# Antibody variants against a charged helical surface

A helical surface that mixes exposed charges with small hydrophobic patches poses a chemical problem: a binder must cover the nonpolar parts while finding partners for the polar groups it strips of water. The site here belongs to a putative pterin-4-alpha-carbinolamine dehydratase from the Terrabacteria group, and the binder is an antibody Fv. All structures and binding effects below come from calculation, not experiment.

Target: MAELLNDEEISDALTKLPTWQREGDSITRTAELASFGQAMEAVNRVAELAESVNHHPDIDIRWRNVTFRLSTHSAGGLTAKDVSLAEQIDETIDNL

Starting design: VH: EVTLKESGPALVKPTQTLTLTCTFSGFSLSTSEFGGGWIRQPPGKALEWLANISRKDKKRYNPSLKNRLTISKDTSKNQVVLTMTNMDPVDTATYYCARRIHLGFDVWGQGTMVTVSS VL: DIQMTQSPSSLSASVGDRVTITCLASEDIFGNLAWYQQKPGKAPKLLIYAADNLFSGVPSRFSGSGSGTDYTLTISSLQPEDFATYYCQQSRFGLSTFGGGTKVEIK

Structure prediction before any mutation:
Amino acid sequence: MAELLNDEEISDALTKLPTWQREGDSITRTAELASFGQAMEAVNRVAELAESVNHHPDIDIRWRNVTFRLSTHSAGGLTAKDVSLAEQIDETIDNL
Amino acid sequence: EVTLKESGPALVKPTQTLTLTCTFSGFSLSTSEFGGGWIRQPPGKALEWLANISRKDKKRYNPSLKNRLTISKDTSKNQVVLTMTNMDPVDTATYYCARRIHLGFDVWGQGTMVTVSS
Amino acid sequence: DIQMTQSPSSLSASVGDRVTITCLASEDIFGNLAWYQQKPGKAPKLLIYAADNLFSGVPSRFSGSGSGTDYTLTISSLQPEDFATYYCQQSRFGLSTFGGGTKVEIK
């Protein structure tokens, strides 16, 4: 069971995740892909990752801009699983 | 079936530059969404990560060896290449290449032993 | 640099025993930890990724747990084929550090 991160822990984690921003009880990244096709591939790869770790982002697709939003709903905020998935999403996008 | 195979010299003299090549089979670096990396292991000792390269050519190096390492890829030959300068007897090790996924390494080559001696 | 301290360096156990191996990170790694098994003369094999996710094809007697800086690999009922050296590996920001390894010997 993941425990909630406090504000200082979240701030420290995000210092090393410059592609992610905090929005209340969640963190977000918007990735601009080269095309709509590549945007959909990013979504599908992140979906496969999310299933493998049983932790899922909210995903907003606007043409070739994809926004990933992470939160641990069962805990009511941000946990280490959100930070870990953020790093894994970053590596997934680096390998597109 | 995806396989990786390391190739390069078995014996290198001190101060020389080591070049190792990892050849991927059953999967293409140009169309694959996976990255590659190198890890070494001195005889009887722990694993030591050396470098990673992503499909988009994003490179990462072990900070303690950064000045000595260069990683690159040749997608036309389905290869990842590691160059390590100024070899020393302490660099004697088995060198592995591996496929990077999930922030880890899921497929490894068999390894190639490199001995550094006069 | 994030350092990984793995303990114990070696242990001996009997078939059927519960075996626990620990890794301590020098700073919070937020569950970005993998476990590997390496048999003599062979390349390592991935067992667990992201702290507690069992890699495909790995027997269910292997499990991972932990958070923050403290992480554990557990083998619930040791089998003869499990004698090997086990390594943890952290990966923050694309950099990786392996632990020193734990050699598991069957009595």

The prefixes H: and L: mark the antibody's heavy and light chains, and target residues carry no prefix. Numbering is sequential along each chain.

At the start, the heavy chain forms salt bridges from H:Glu33 to Arg45, H:Lys58 to Asp94 and H:Arg100 to Glu91. The light chain pairs L:Arg92 with Glu87 and lays L:Phe30 and L:Phe93 against the target. Each variant is built on the running best, initially this design, and compared with it.

## 1. L:Asn53 to Lys

Changing L:Asn53 to Lys in CDR-L2 makes predicted affinity much lower. The asparagine rests against Val53, whereas the lysine variant cannot be placed reliably on the target. A long, charged side chain may suit that nonpolar neighbour poorly, but there are no dependable new contacts to examine.

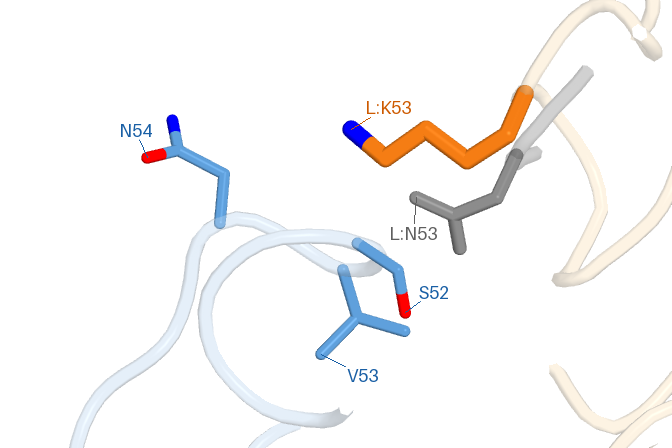
L:Asn53 to Lys near Ser52, Val53 and Asn54, with the old side chain gray, the new one orange and target residues blue. These views use one predicted model apiece and draw its polar contacts as dashes; the text follows the consensus of the predictions, so the two can differ.

## 2. H:Glu33 to Gly

With H:Glu33 changed to Gly in CDR-H1, computed binding goes up. The glutamate lies against Arg45 and pairs with its charge, while glycine only grazes Arg45 and Asn95. Losing a salt bridge does not explain a gain, so the cause is unclear. This variant becomes the running best.

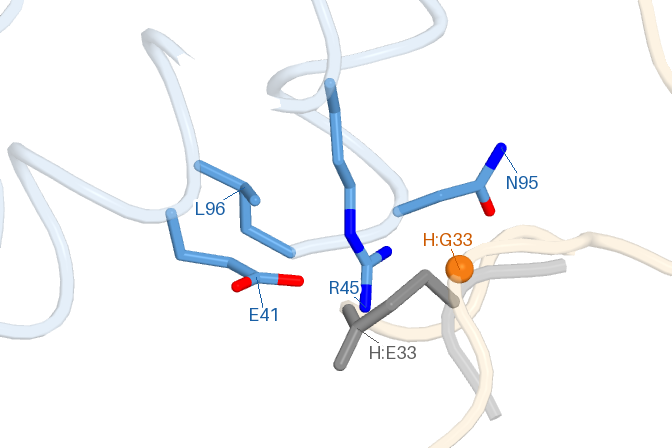
H:Glu33 to Gly, with Glu41, Arg45, Asn95 and Leu96.

## 3. L:Glu27 to Asp and L:Tyr49 to Arg

Combining L:Glu27 to Asp in CDR-L1 with the framework change L:Tyr49 to Arg leaves predicted affinity about the same. The shorter acid loses a salt bridge to Lys16. Tyrosine touches Val53 and hydrogen-bonds to the Ser52 backbone; arginine instead hydrogen-bonds to Ser52 and Gln88. Gains and losses may balance, and neither change is kept.

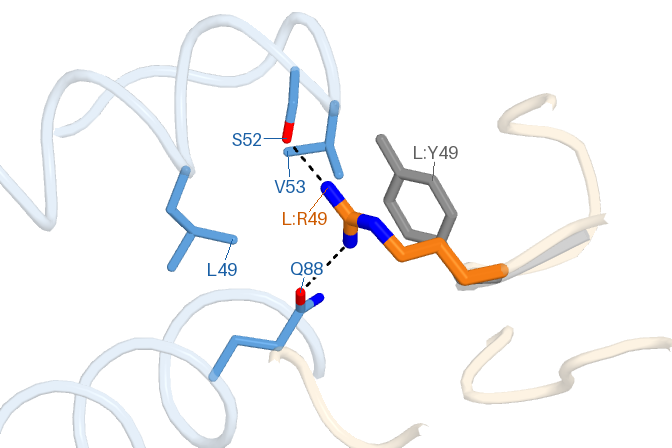
L:Tyr49 to Arg, with Leu49, Ser52, Val53 and Gln88.

## 4. L:Asn53 to Asp

Computed binding goes down sharply when L:Asn53 becomes Asp. Packing against Val53 dwindles to glancing contact with Ser52 and Val53. Since aspartate is close to asparagine in size, and lysine also fares badly, this spot probably disfavors charge of either sign. The asparagine stays.

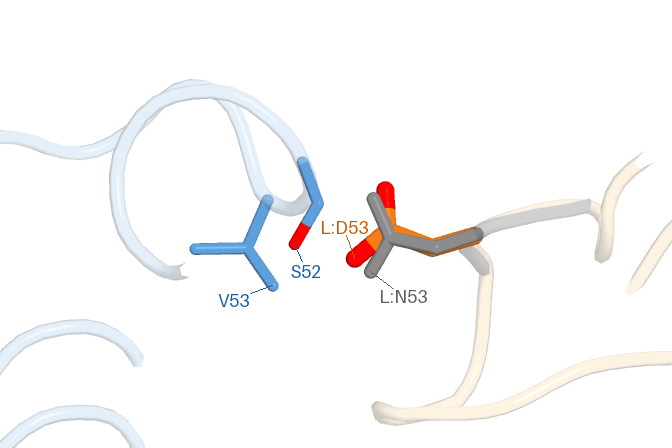
L:Asn53 to Asp beside Ser52 and Val53.

## 5. L:Glu27 to Asp

On its own, L:Glu27 to Asp leaves computed binding essentially level and is not retained. One methylene shorter, the side chain again gives up its salt bridge with Lys16 and finds no lasting partner. That ion pair seems to contribute little, as is common where water competes for both charges.

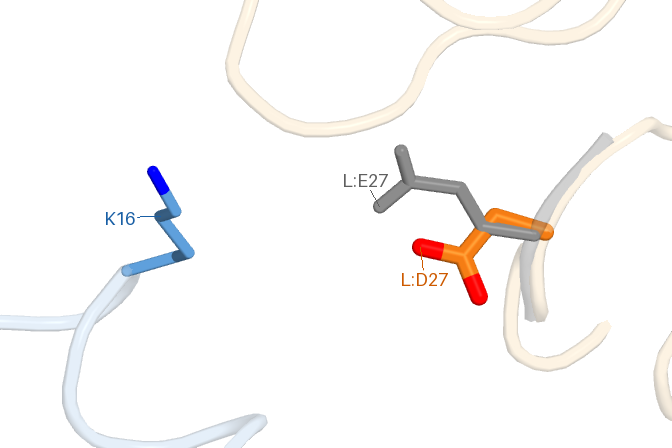
L:Glu27 to Asp, shown with Lys16.

## 6. H:Ser54 to Thr and H:Arg100 to Leu

Predicted affinity is far lower with H:Ser54 to Thr in CDR-H2 and H:Arg100 to Leu in CDR-H3. In the running best, serine hydrogen-bonds to the Asp94 backbone and arginine pairs with Glu91; the variant yields no trustworthy bound structure. Leucine cannot replace the ion pair, and threonine's methyl may crowd its neighbours, but their effects cannot be separated. Both are dropped.

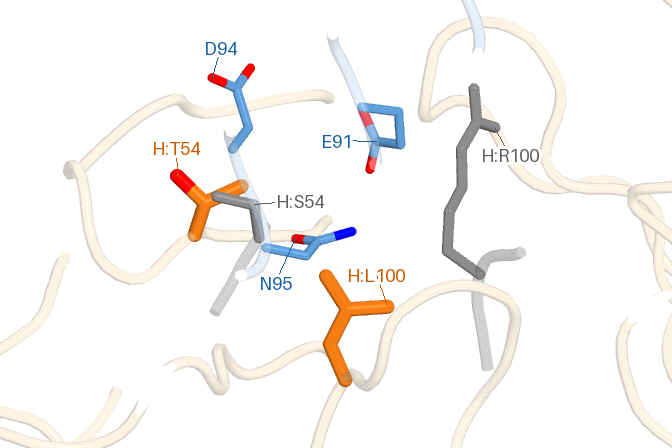
H:Ser54 to Thr and H:Arg100 to Leu, with Glu91, Asp94 and Asn95.

## 7. L:Phe30 to Tyr

Changing L:Phe30 to Tyr in CDR-L1 makes little difference to predicted affinity. Phenylalanine covers Leu5, Ala13 and Val83, while tyrosine sits on Ala80 and Val83, and L:Arg92 loses its salt bridge to Glu87. The hydrophobic patch appears to accept either ring, and phenylalanine remains.

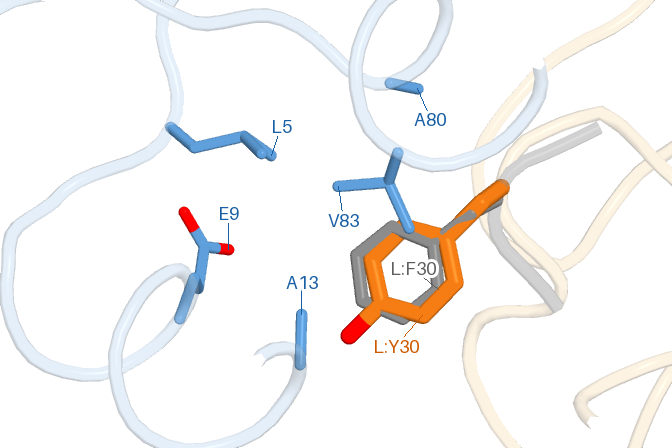
L:Phe30 to Tyr among Leu5, Glu9, Ala13, Ala80 and Val83.

## 8. H:Arg55 to Tyr and L:Phe30 to Trp

Together, H:Arg55 to Tyr in CDR-H2 and L:Phe30 to Trp send computed binding down. Tyrosine still lies against Asn95 and Leu96 but lacks arginine's hydrogen bond to the Leu96 backbone. The bulkier tryptophan keeps Ala13 and Val83 but loses Leu5, and L:Arg92 again parts from Glu87. Either change could be responsible, and neither is carried forward.

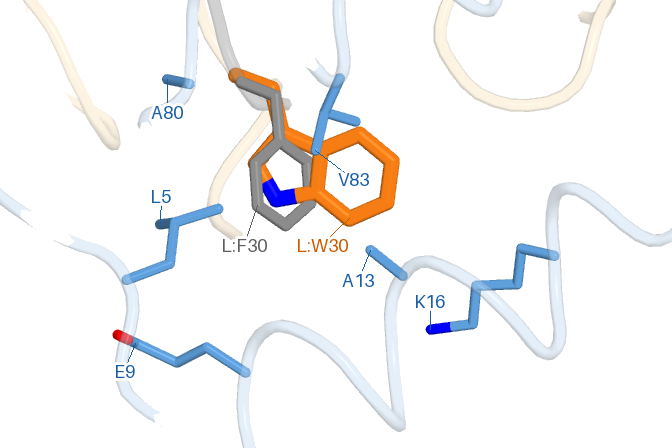
L:Phe30 to Trp, with surrounding residues including Leu5, Ala13, Ala80 and Val83.

## 9. H:Phe34 to Glu

Predicted affinity is lower after H:Phe34 to Glu in CDR-H1, so the ring is retained. Phenylalanine only brushes Asn95, and glutamate hardly reaches Arg45 or Asn95. These contacts do not account for the loss; the ring may instead help support its own loop.

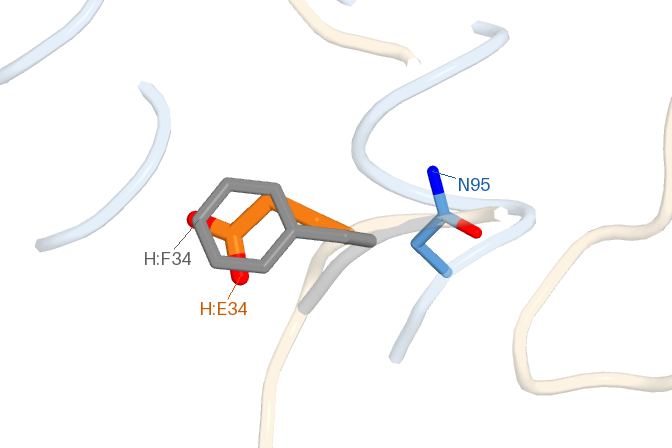
H:Phe34 to Glu near Asn95.

## 10. H:Lys58 to Arg

When H:Lys58 in CDR-H2 becomes Arg, computed binding goes down. Both residues form a salt bridge with Asp94, although L:Arg92 loses its packing against Glu87 in the variant. The local contacts offer no clear reason, but the broad guanidinium may fit less well than lysine's compact amine. Lysine stays.

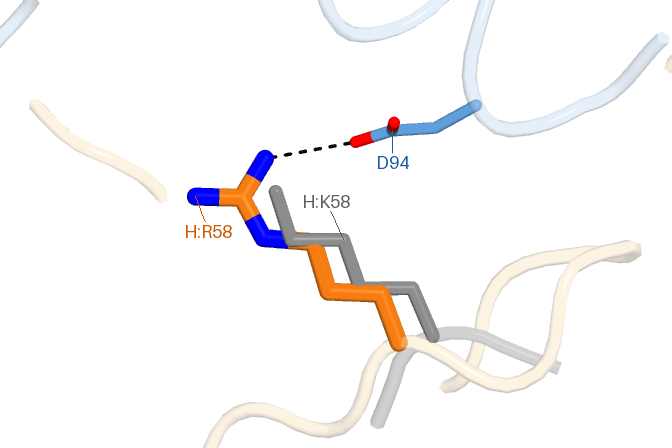
H:Lys58 to Arg beside Asp94.

## 11. H:Leu103 to Phe and L:Gly94 to Ser

Pairing H:Leu103 to Phe in CDR-H3 with L:Gly94 to Ser in CDR-L3 gives higher predicted affinity. Leucine lies across polar Glu87, Gln88 and Glu91, with a backbone hydrogen bond to Glu91. Phenylalanine keeps Gln88 and reaches Leu49 and Val53, more natural partners for a ring, while the new serine hydrogen-bonds to Glu91. CDR-H2 also adjusts, with H:Ser54 trading Asp94 for Asn95. This comparison cannot divide the credit, and both changes enter the running best.

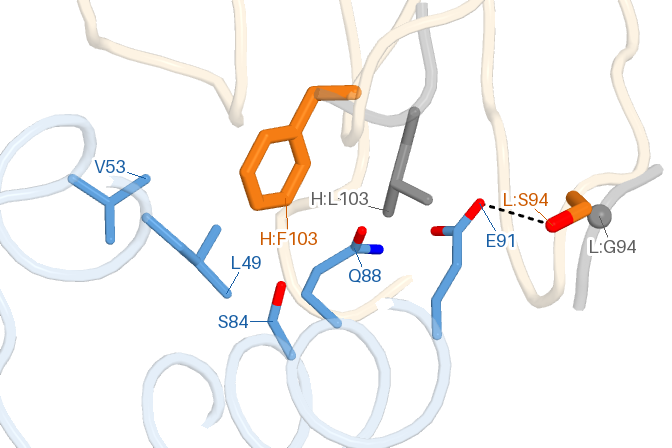
H:Leu103 to Phe and L:Gly94 to Ser, with Leu49, Val53, Ser84, Gln88 and Glu91, the old binder overlaid on the new pose.

## 12. H:Phe103 to Leu

Returning H:Phe103 to Leu, with L:Ser94 still present, lowers predicted affinity. Leucine resumes its contacts with Glu87, Gln88 and Glu91 and does not reach Leu49 or Val53, while H:Ser54 goes back to Asp94. This isolates a benefit of phenylalanine in this background, plausibly from covering the hydrophobic patch. The running best keeps it.

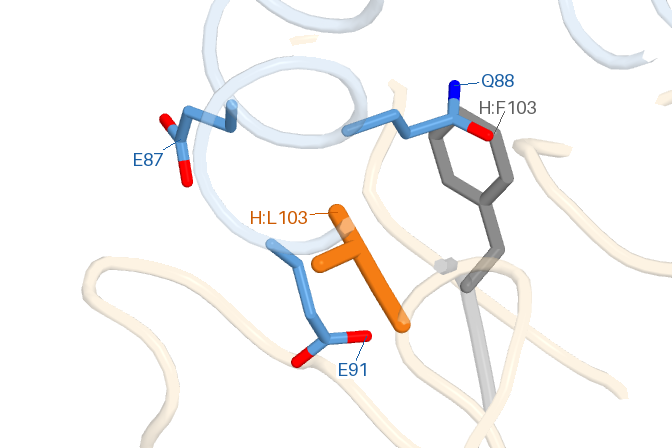
H:Phe103 to Leu, with Glu87, Gln88 and Glu91, the old binder superposed on the new pose.

## 13. H:Arg55 to Met and H:His102 to Leu

Computed binding goes down steeply with H:Arg55 to Met and the CDR-H3 change H:His102 to Leu. Methionine loses arginine's hydrogen bonds to the backbone of Asn95 and Leu96 and scarcely meets the target. Leucine preserves histidine's packing against Leu49 and Gln88 but cannot hydrogen-bond to Gln88. Lost polar contacts at either position could explain the drop, and both changes are discarded.

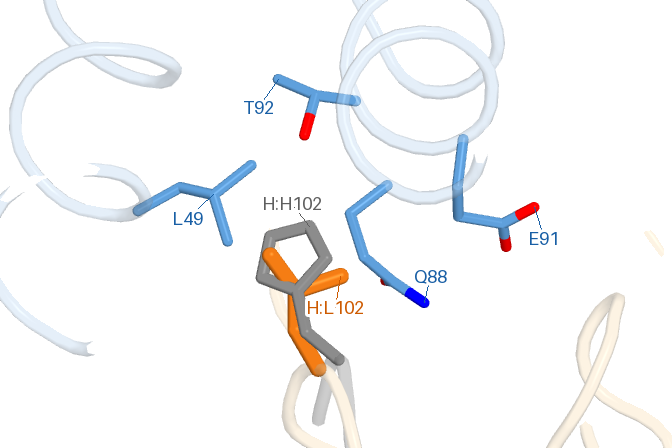
H:His102 to Leu, with Leu49, Gln88, Glu91 and Thr92.

## 14. H:Lys56 to Leu and L:Arg92 to Asn

The variant carrying H:Lys56 to Leu in CDR-H2 and L:Arg92 to Asn in CDR-L3 has much lower predicted affinity. Lysine touches Asn95 and hydrogen-bonds to the Leu96 backbone; leucine rests on Asp94 and Leu96, bonding backbone to backbone with Asp94. Asparagine gives up arginine's packing and salt bridge with Glu87. Removing positive charges from opposite an acidic surface is a likely cost, though neither change is isolated. Neither is kept.

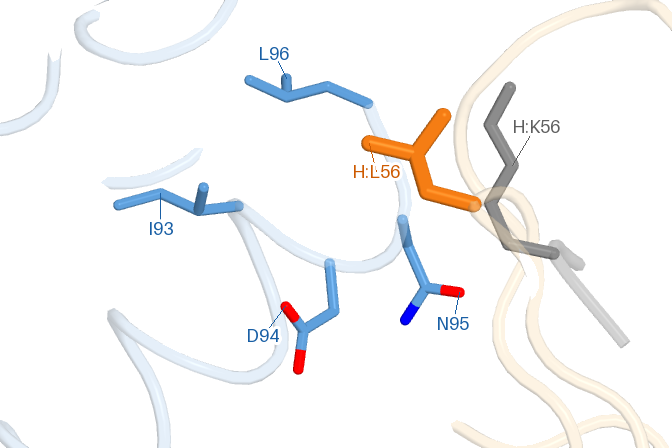
H:Lys56 to Leu beside Ile93, Asp94, Asn95 and Leu96.

## 15. H:Gly33 to Glu

Changing H:Gly33 back to Glu makes computed binding go up, giving a new running best. Glycine is hardly in contact with Arg45, whereas glutamate settles against it, without the original salt bridge, and H:Arg55 gains packing against Asn95. The opposite change is favored in variant 2, so the preference seems to depend on context, perhaps on the interface adjustment that accompanies H:Phe103 and L:Ser94.

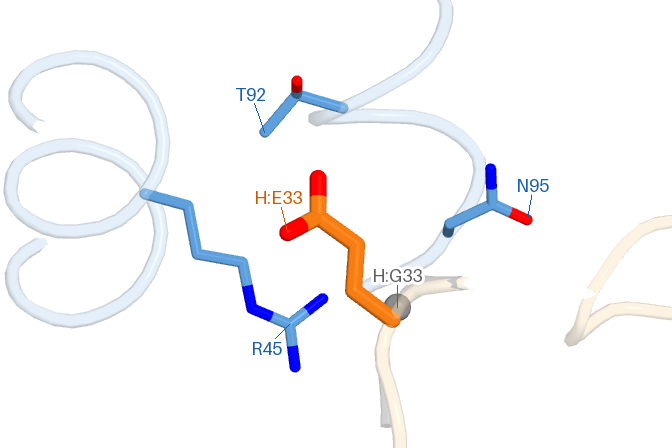
H:Gly33 to Glu, with Arg45, Thr92 and Asn95.

## 16. H:Arg55 to Asp

Predicted affinity is far lower when H:Arg55 becomes Asp. Arginine sits near the like-charged Arg45, but lies against Asn95 and hydrogen-bonds to its backbone. Aspartate exchanges these contacts for a salt bridge with Arg45, while H:Lys56 loses its bond to Leu96 and H:Lys58 its pairing with Asp94. The loop's hold on the target's C-terminal end apparently outweighs the new ion pair, and arginine stays.

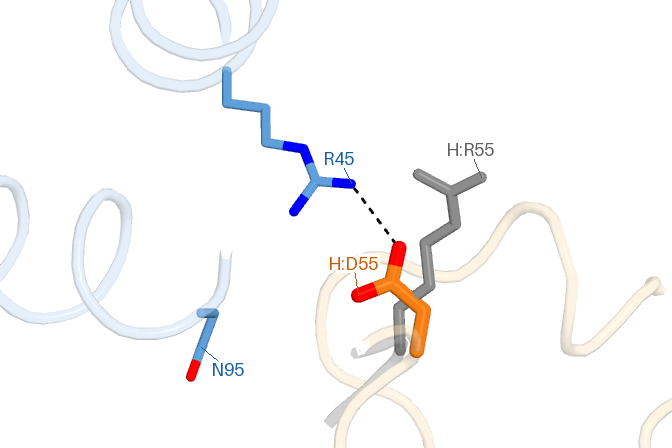
H:Arg55 to Asp, with Arg45 and Asn95, the old binder overlaid on the new pose.

## 17. L:Arg92 to Gly

With L:Arg92 changed to Gly, computed binding goes down, and the change is set aside. Packing and charge pairing with Glu87 disappear, as does the salt bridge from H:Lys58 to Asp94. Variant 7 loses the Glu87 pairing at no evident cost, so the penalty here may also reflect the Asp94 loss or a more flexible loop.

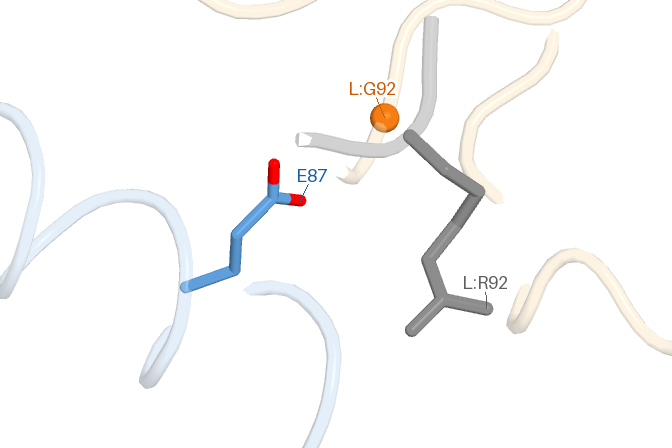
L:Arg92 to Gly beside Glu87.

## The overall best and what the target wants

The overall best is variant 15: VH: EVTLKESGPALVKPTQTLTLTCTFSGFSLSTSEFGGGWIRQPPGKALEWLANISRKDKKRYNPSLKNRLTISKDTSKNQVVLTMTNMDPVDTATYYCARRIHFGFDVWGQGTMVTVSS VL: DIQMTQSPSSLSASVGDRVTITCLASEDIFGNLAWYQQKPGKAPKLLIYAADNLFSGVPSRFSGSGSGTDYTLTISSLQPEDFATYYCQQSRFSLSTFGGGTKVEIK

Its predicted affinity is much higher than that of the start, and its interface is modelled with confidence. With H:Glu33 restored, it differs from the start only by H:Leu103 to Phe and L:Gly94 to Ser.

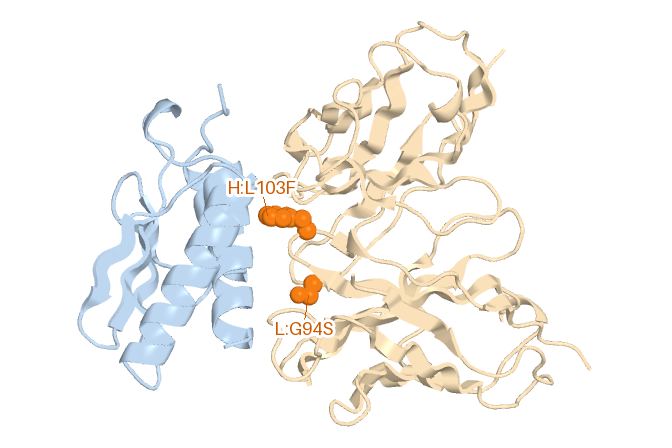
The whole final complex, with the target pale blue, the binder pale orange and side chains that differ from the start as orange spheres.

The predictions favor a binder that meets the acidic helix with positive charges and hydrogen-bond donors: L:Arg92 at Glu87, H:Arg100 and L:Ser94 at Glu91, and H:Lys58, in preference to arginine, at Asp94. H:Ser54, H:Arg55 and H:Lys56 hydrogen-bond to the end of the target chain, and H:His102 to Gln88. Several of these are changed only in pairs, so their individual importance is uncertain.

Aromatic rings suit the nonpolar patches. Phenylalanine is favored over leucine at H:103, near Val53, and either phenylalanine or tyrosine serves at L:30, over Val83. L:Phe93 covers Lys16 and Leu17, although it is never varied.

The predictions argue against charge at L:53, an acid at H:34 or H:55, and stripping polar side chains from CDR-H2 and CDR-H3. They also favor judging each salt bridge in context: the one to Lys16 appears dispensable, and gaining one to Arg45 does not make up for loosening the contacts from Asp94 to Leu96.